Mutating a minibinder against a Streptomyces septum formation initiator

The target is the septum formation initiator from Streptomyces, possibly just one domain of it.

Target sequence: MAGIQIGLIAYTAQQAGTAARSGARAASLQESAQDGCVNAISDWLSVGCSAAEGAEEVTVTATVDIPSIVPGWDFGTAQKTATMPLDH

Starting binder sequence: HHMMRIIATIIQIRIDEIQIVMAKNYLRTLRRRRRRVRRMIRQSSSGRERRRLQRRFRFTLHQLRFVRHFREGLIQLRAENKELLIELLQNN

Predicted starting complex, target first:
Amino acid sequence: MAGIQIGLIAYTAQQAGTAARSGARAASLQESAQDGCVNAISDWLSVGCSAAEGAEEVTVTATVDIPSIVPGWDFGTAQKTATMPLDH
Amino acid sequence: HHMMRIIATIIQIRIDEIQIVMAKNYLRTLRRRRRRVRRMIRQSSSGRERRRLQRRFRFTLHQLRFVRHFREGLIQLRAENKELLIELLQNN
């Protein structure tokens, strides 16, 4: 059980990184950052993405809820950020 | 740096494989527990005991759902890591 929960945390963090990179790429092409994030990772995970657009780059932060299989424990969220240059 | 990326990817594939086997074995354990708790609910004579067993049953279902999804995700991640390894070896 503990080994599986640790694996879930690590997997969720990896998925958050993938979501952030995909969301940033989508936003850099003036597409939906949220769609890019959601489409990039497993659909059973709950992800929220926010994009901050600068003059020459966009930064996307992905926040993914960490699933818990341990009774009474909440492991919070994994959060990752990716930045991409804007494609004009 | 390139050789380190190759070694890290090989290690990650091994970790993914180990986690897939662990998840498979744990799913077997959870399925046996689900069957046992369901039986205990049917045989319970106390309302307090029945409610306690129902909570345990619902949590077992929750664990089954997440561990099943996790195993499926690991299988996909392993496939992606194998593709990455091929790309790294070709660009060396």

Every structure and outcome here is computed, with nothing measured in a lab.

The starting design is our first reference, and its Phe70, in helix 2, rests against the target's helical residues Ile4, Gly7, Leu8 and Tyr11. Suppose we say that p.Phe70Met would impair recognition of the target. True?

Result: True, predicted recognition is severely impaired. The variant cannot be placed on the target with confidence. A flexible methionine probably makes a poor substitute for a broad, rigid ring lying across this helix.

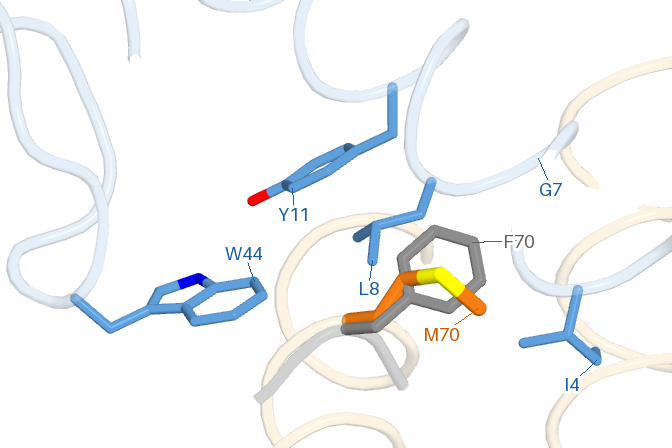
The p.Phe70Met site, with the old side chain gray, the new one orange, and target residues Ile4, Gly7, Leu8, Tyr11 and Trp44 blue. Here and below, any dashes link polar atoms that lie close in one sampled model; the description keeps to bonds found in a majority of the models.

Binder Phe59, also in helix 2, lies against the target's loop residues Ile69, Val70 and Pro71. Is the p.Phe59Tyr variant a stronger or weaker binder than the reference?

Result: Neither, it is predicted to be about on par, and Phe59 stays. Tyrosine still touches Ile69 and Pro71, and trades packing against Val70 for a hydrogen bond to its backbone, apparently an even exchange.

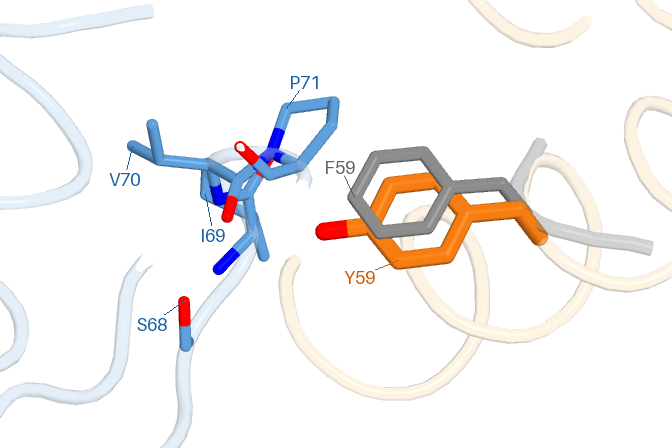
The p.Phe59Tyr mutation beside target Ser68, Ile69, Val70 and Pro71.

Over in helix 1, binder Gln19 only grazes target Gly7. What's the likely effect of p.Gln19Leu?

Result: Likely a large loss in binding. Leucine settles against Gly7, while binder Phe66 loses touch with target Ile69. Giving up the polar amide may matter, but these contacts do not readily explain so large a drop.

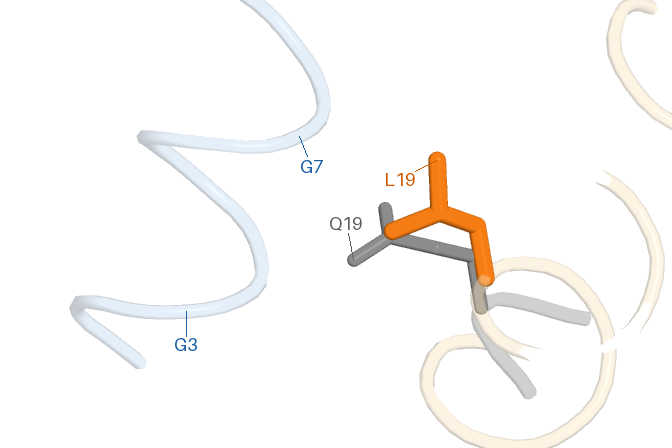
The p.Gln19Leu mutation with target Gly3 and Gly7.

Binder Gly73, in helix 2, scarcely reaches target Tyr11. True or false: p.Gly73Phe would cost the binder some of its binding?

Result: True, much of the predicted binding is lost, and no reliable bound arrangement emerges. A bulky ring with no hydrogen-bonding groups may be a poor match for this spot.

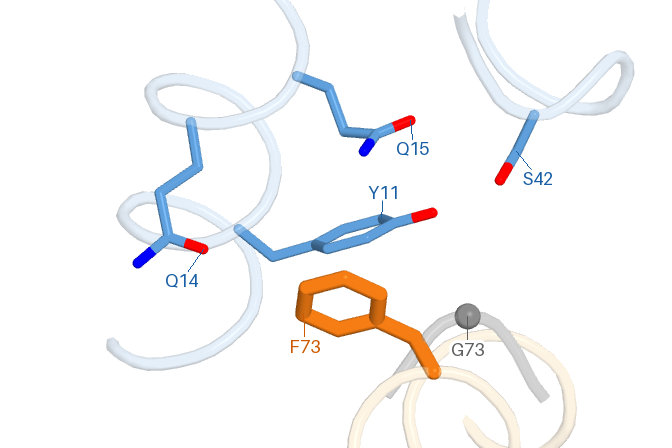
The p.Gly73Phe mutation among target Tyr11, Gln14, Gln15 and Ser42.

Take the same binder glycine, with its marginal contact to target Tyr11. The claim is that p.Gly73Asp would impair recognition. Is it true?

Result: Not true; recognition is predicted to improve, and this variant becomes the reference. Aspartate hydrogen-bonds to target Tyr11, Ser42 and Trp44 and packs against both aromatic residues. Their hydroxyls and indole NH can all donate hydrogen bonds, which probably explains why a carboxylate suits them. Elsewhere, binder Gln19 gains a hydrogen bond to the backbone of target Gly3, while binder Phe66 lets go of target Ile69.

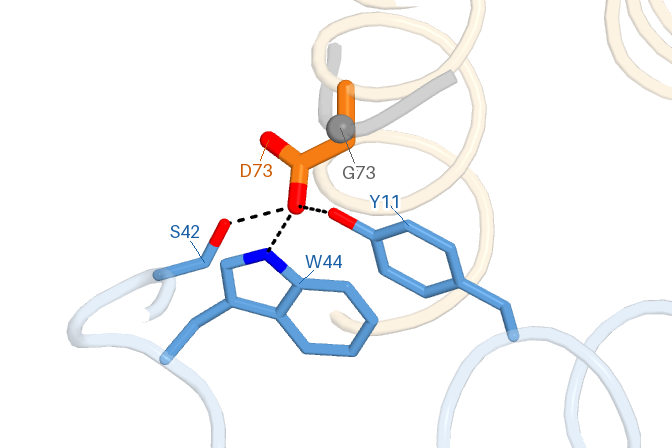
The p.Gly73Asp mutation with target Tyr11, Ser42 and Trp44.

Binder His62, in helix 2, forms a hydrogen bond with the backbone of target Ser68. Does p.His62Gln make a stronger or weaker binder than the reference?

Result: Stronger, by prediction, so Gln62 joins Asp73 in the reference. The hydrogen bond goes and glutamine merely brushes Ser68, but binder Phe66 regains its contact with target Ile69. Packing against this loop may be worth more than the lost bond, though the contacts leave the cause uncertain.

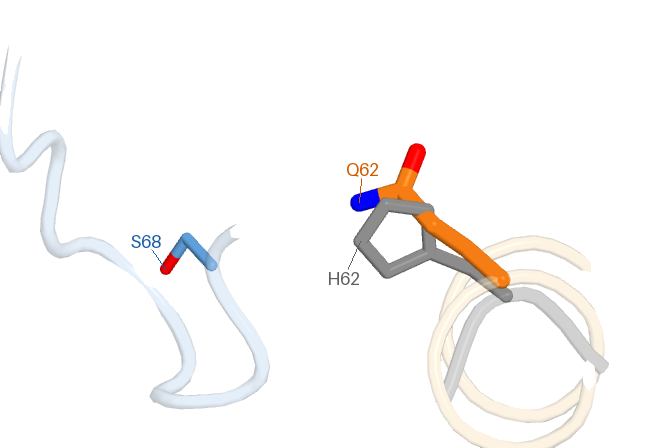
The p.His62Gln mutation next to target Ser68.

Its neighbor in the binder, Leu61, makes no lasting contact with the target. What should we expect from p.Leu61Gln?

Result: Likely no real change in binding, and Leu61 is kept. Glutamine does not engage the target either, so the choice between greasy and polar seems to matter little here.

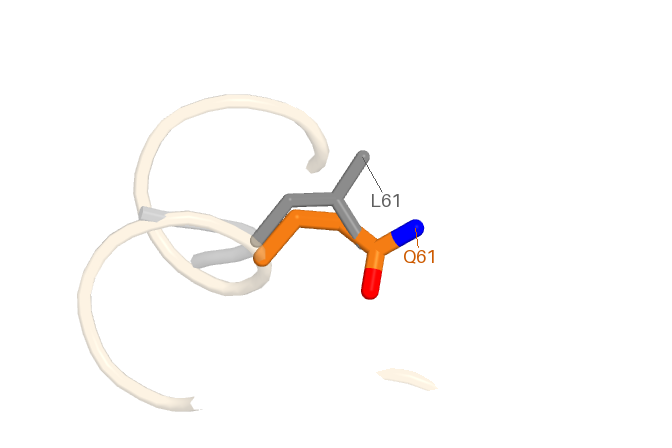
The p.Leu61Gln mutation, with no target residue near enough to draw.

Binder Phe66, in helix 2, now sits against the target's loop residues Trp44, Pro67, Ser68 and Ile69. True or false: p.Phe66Val would give up some binding?

Result: False; predicted binding is retained, though without a gain the reference stands. Valine keeps Pro67 and Ile69, loses Trp44 and Ser68, and picks up target Leu8. A smaller hydrophobic side chain can apparently find comparable packing.

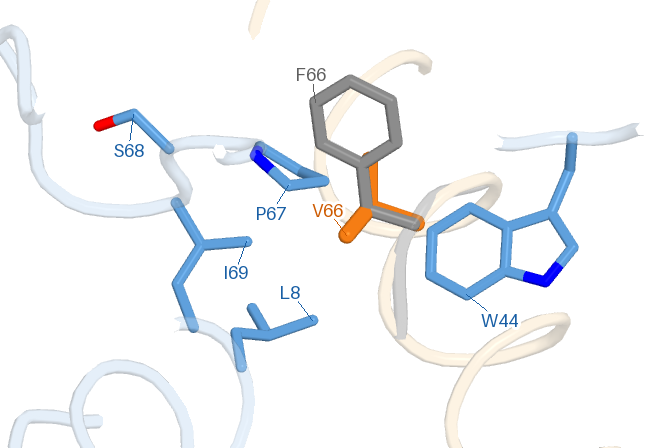
The p.Phe66Val mutation amid target Leu8, Trp44, Pro67, Ser68 and Ile69.

Beside it, binder Arg65 makes only glancing contact with target Trp44. Consider the statement that p.Arg65Ala would impair recognition. Does it hold?

Result: It does not; modelled recognition stays steady, and Arg65 remains. Alanine has no persistent target contact, suggesting that the arginine's brush with the indole contributes little.

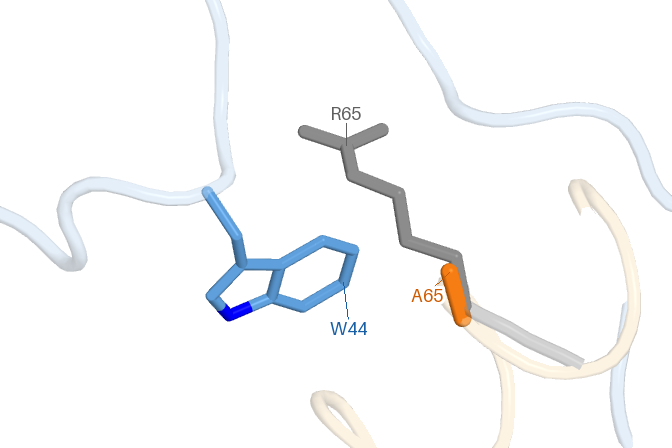
The p.Arg65Ala mutation near target Trp44.

Binder Gln63, in helix 2, leans on target Ile69 and hydrogen-bonds to its backbone. Is the p.Gln63Phe variant stronger or weaker than the reference?

Result: Much weaker, as predicted. The ring touches target Ser68, Ile69 and Pro71, and binder Tyr26 reaches Ile69 too. However, the hydrogen bond is gone, and binder Phe59 loses its hold on target Ile69, Val70 and Pro71. The mutation seems both to remove a polar anchor and to displace a useful neighbor.

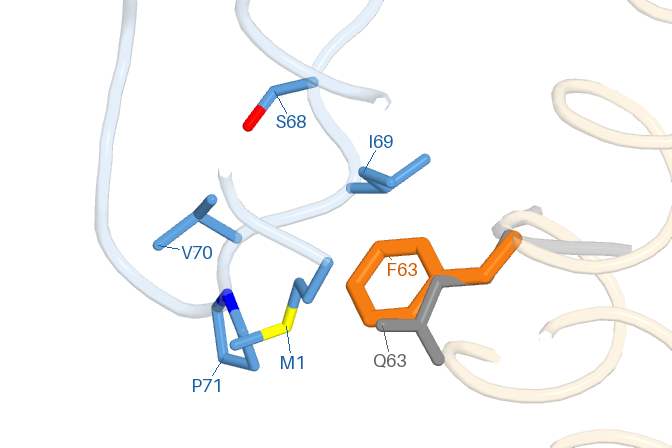
The p.Gln63Phe mutation with target Met1, Ser68, Ile69, Val70 and Pro71.

In the current reference, binder Phe70 touches target Trp44 as well as Ile4, Gly7, Leu8 and Tyr11. What's the likely effect of p.Phe70Ile?

Result: Likely a heavy loss in binding, with no dependable model of the complex. Isoleucine, like methionine, is hydrophobic, so greasiness alone appears insufficient. The size and flatness of the ring probably count.

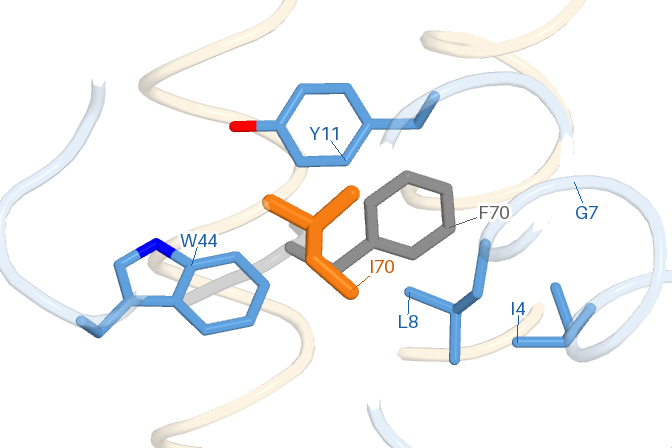
The p.Phe70Ile mutation with target Ile4, Gly7, Leu8, Tyr11 and Trp44.

Binder Asp73 hydrogen-bonds to target Tyr11, Ser42 and Trp44. True or false: p.Asp73Phe would cost some binding to the target?

Result: True, computed binding falls sharply. Phenylalanine keeps only the packing against Tyr11. In helix 1, binder Gln19 loses its bond to target Gly3, and binder Met22 parts from target Gly3 and Ile4. Replacing the polar network with bulk may shift how the whole binder sits.

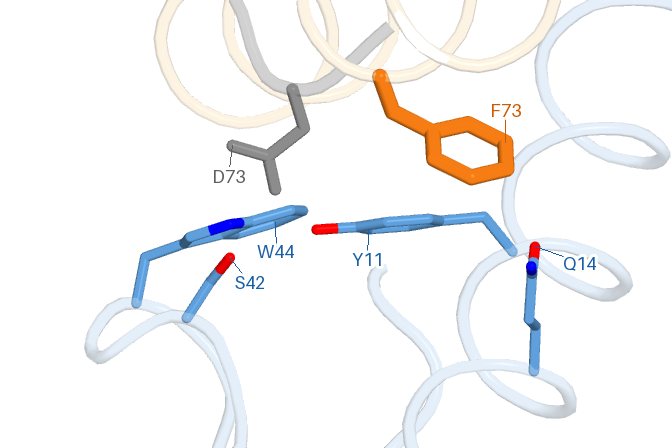
The p.Asp73Phe mutation beside target Tyr11, Gln14, Ser42 and Trp44.

Binder His69, in helix 2, rests on target Trp44. Suppose we claim that p.His69Tyr would impair recognition. True?

Result: Not true; predicted recognition holds level, and the mutation is not carried forward. Tyrosine also rests on Trp44, so either ring seems to serve. Binder Gln62 gains a hydrogen bond to the backbone of target Ser68, without evident benefit.

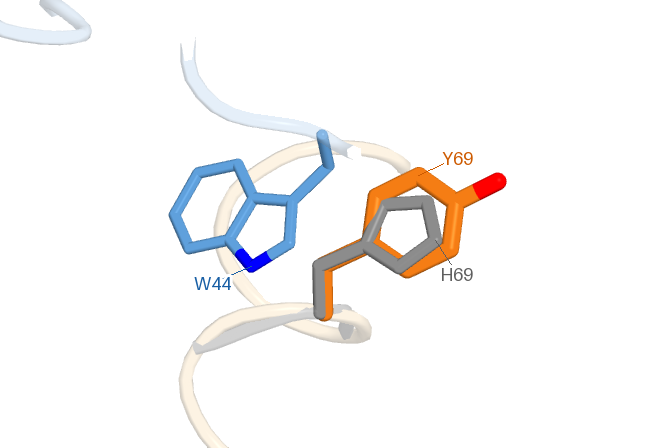
The p.His69Tyr mutation alongside target Trp44.

Return to binder Phe66, nestled against target Trp44, Pro67, Ser68 and Ile69. Would p.Phe66Tyr bind more strongly or more weakly than the reference?

Result: Neither, the two are expected to bind about equally, so Phe66 stays. Tyrosine meets the same target residues, and its hydroxyl appears to be accommodated without adding anything.

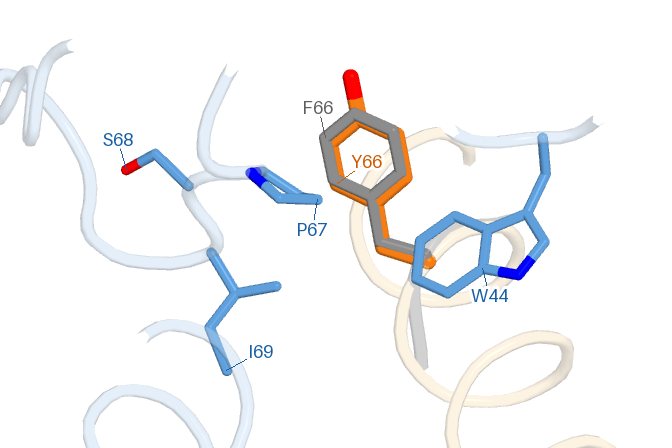
The p.Phe66Tyr mutation with target Trp44, Pro67, Ser68 and Ile69.

Binder Arg65 carries a positive charge and just skims target Trp44. What is the likely effect of reversing that charge with p.Arg65Asp?

Result: Likely no real change in binding, and the reference stands. Aspartate makes no sustained target contact. With positive, neutral and negative residues faring alike, charge here seems unimportant to the interface.

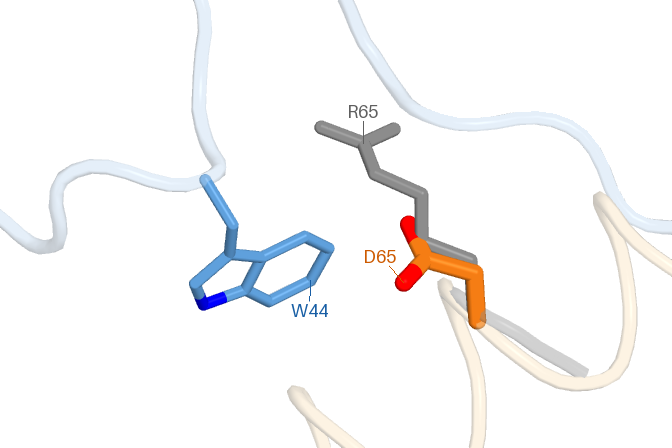
The p.Arg65Asp mutation near target Trp44.

Binder Val67, in helix 2, presses against target Ile69. True or false: p.Val67Met would take away some binding?

Result: True, and the predicted loss is large. Methionine keeps Ile69 and reaches target Ile4, while binder Tyr26 gains contact with Ile69. Yet binder Gln19 loses its hydrogen bond to target Gly3. The longer side chain may act as a wedge, altering how helix 1 meets the target.

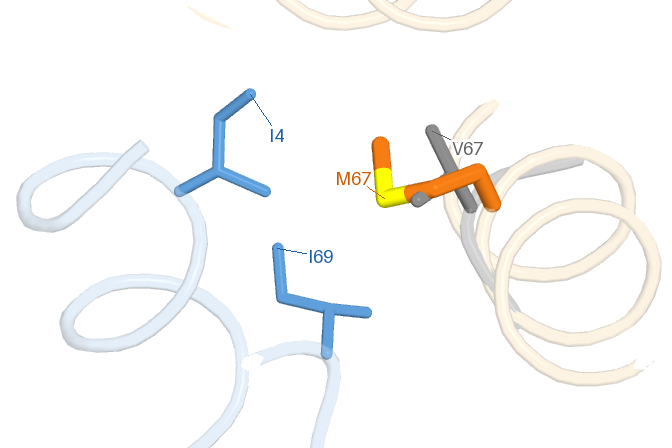
The p.Val67Met mutation with target Ile4 and Ile69.

Binder Asp73 bonds to target Tyr11, Ser42 and Trp44, and p.Asp73Glu keeps its charge while adding a methylene. Would it be true to say that this impairs recognition?

Result: True, modelled recognition is greatly impaired. Glutamate still bonds to Tyr11 and Ser42 but no longer engages Trp44, and binder Phe70 loses that tryptophan as well. Charge is evidently not enough; aspartate's shorter reach probably places the carboxylate where Trp44 can join in.

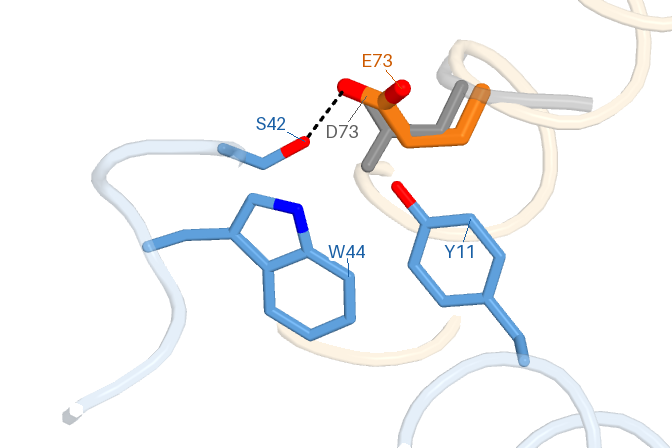
The p.Asp73Glu mutation with target Tyr11, Ser42 and Trp44.

The best design overall is p.His62Gln/p.Gly73Asp. It is predicted to bind far better than the starting design, and its interface is modelled with confidence.

Final sequence: HHMMRIIATIIQIRIDEIQIVMAKNYLRTLRRRRRRVRRMIRQSSSGRERRRLQRRFRFTLQQLRFVRHFREDLIQLRAENKELLIELLQNN

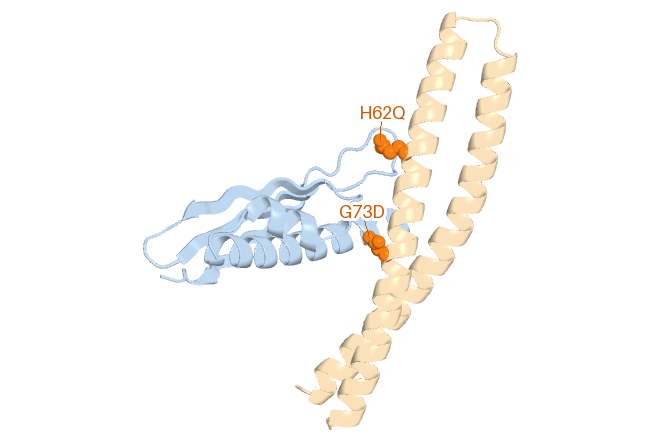
The final complex, with the target pale blue, the binder pale orange, and the side chains changed by p.His62Gln/p.Gly73Asp as orange spheres.

So what does this target want from a binder? The predictions favor phenylalanine at binder position 70, spread across the target's helix from Ile4 to Tyr11, and aspartate at 73, bonding to target Tyr11, Ser42 and Trp44. Along the target's loop from Pro67 to Pro71, they favor a binder with a backbone-bonding glutamine at 63, a compact valine at 67, and glutamine over histidine at 62. In helix 1 they prefer glutamine to leucine at 19, where the amide can bond to the backbone of target Gly3. Binder Met22 and Tyr26 pack nearby, but no variant tests them.

The predictions leave more freedom elsewhere in the binder: phenylalanine or tyrosine at 59, histidine or tyrosine at 69, and phenylalanine, tyrosine or valine at 66. Positions 61 and 65 tolerate the mutations tried. What they argue against is methionine or isoleucine at 70, anything tried at 73 that is larger than aspartate, hydrophobic replacements for Gln19 or Gln63, and a longer methionine at 67. Extra hydrophobic contact is no guarantee of better predicted binding here, particularly when a well-placed hydrogen bond is lost along the way.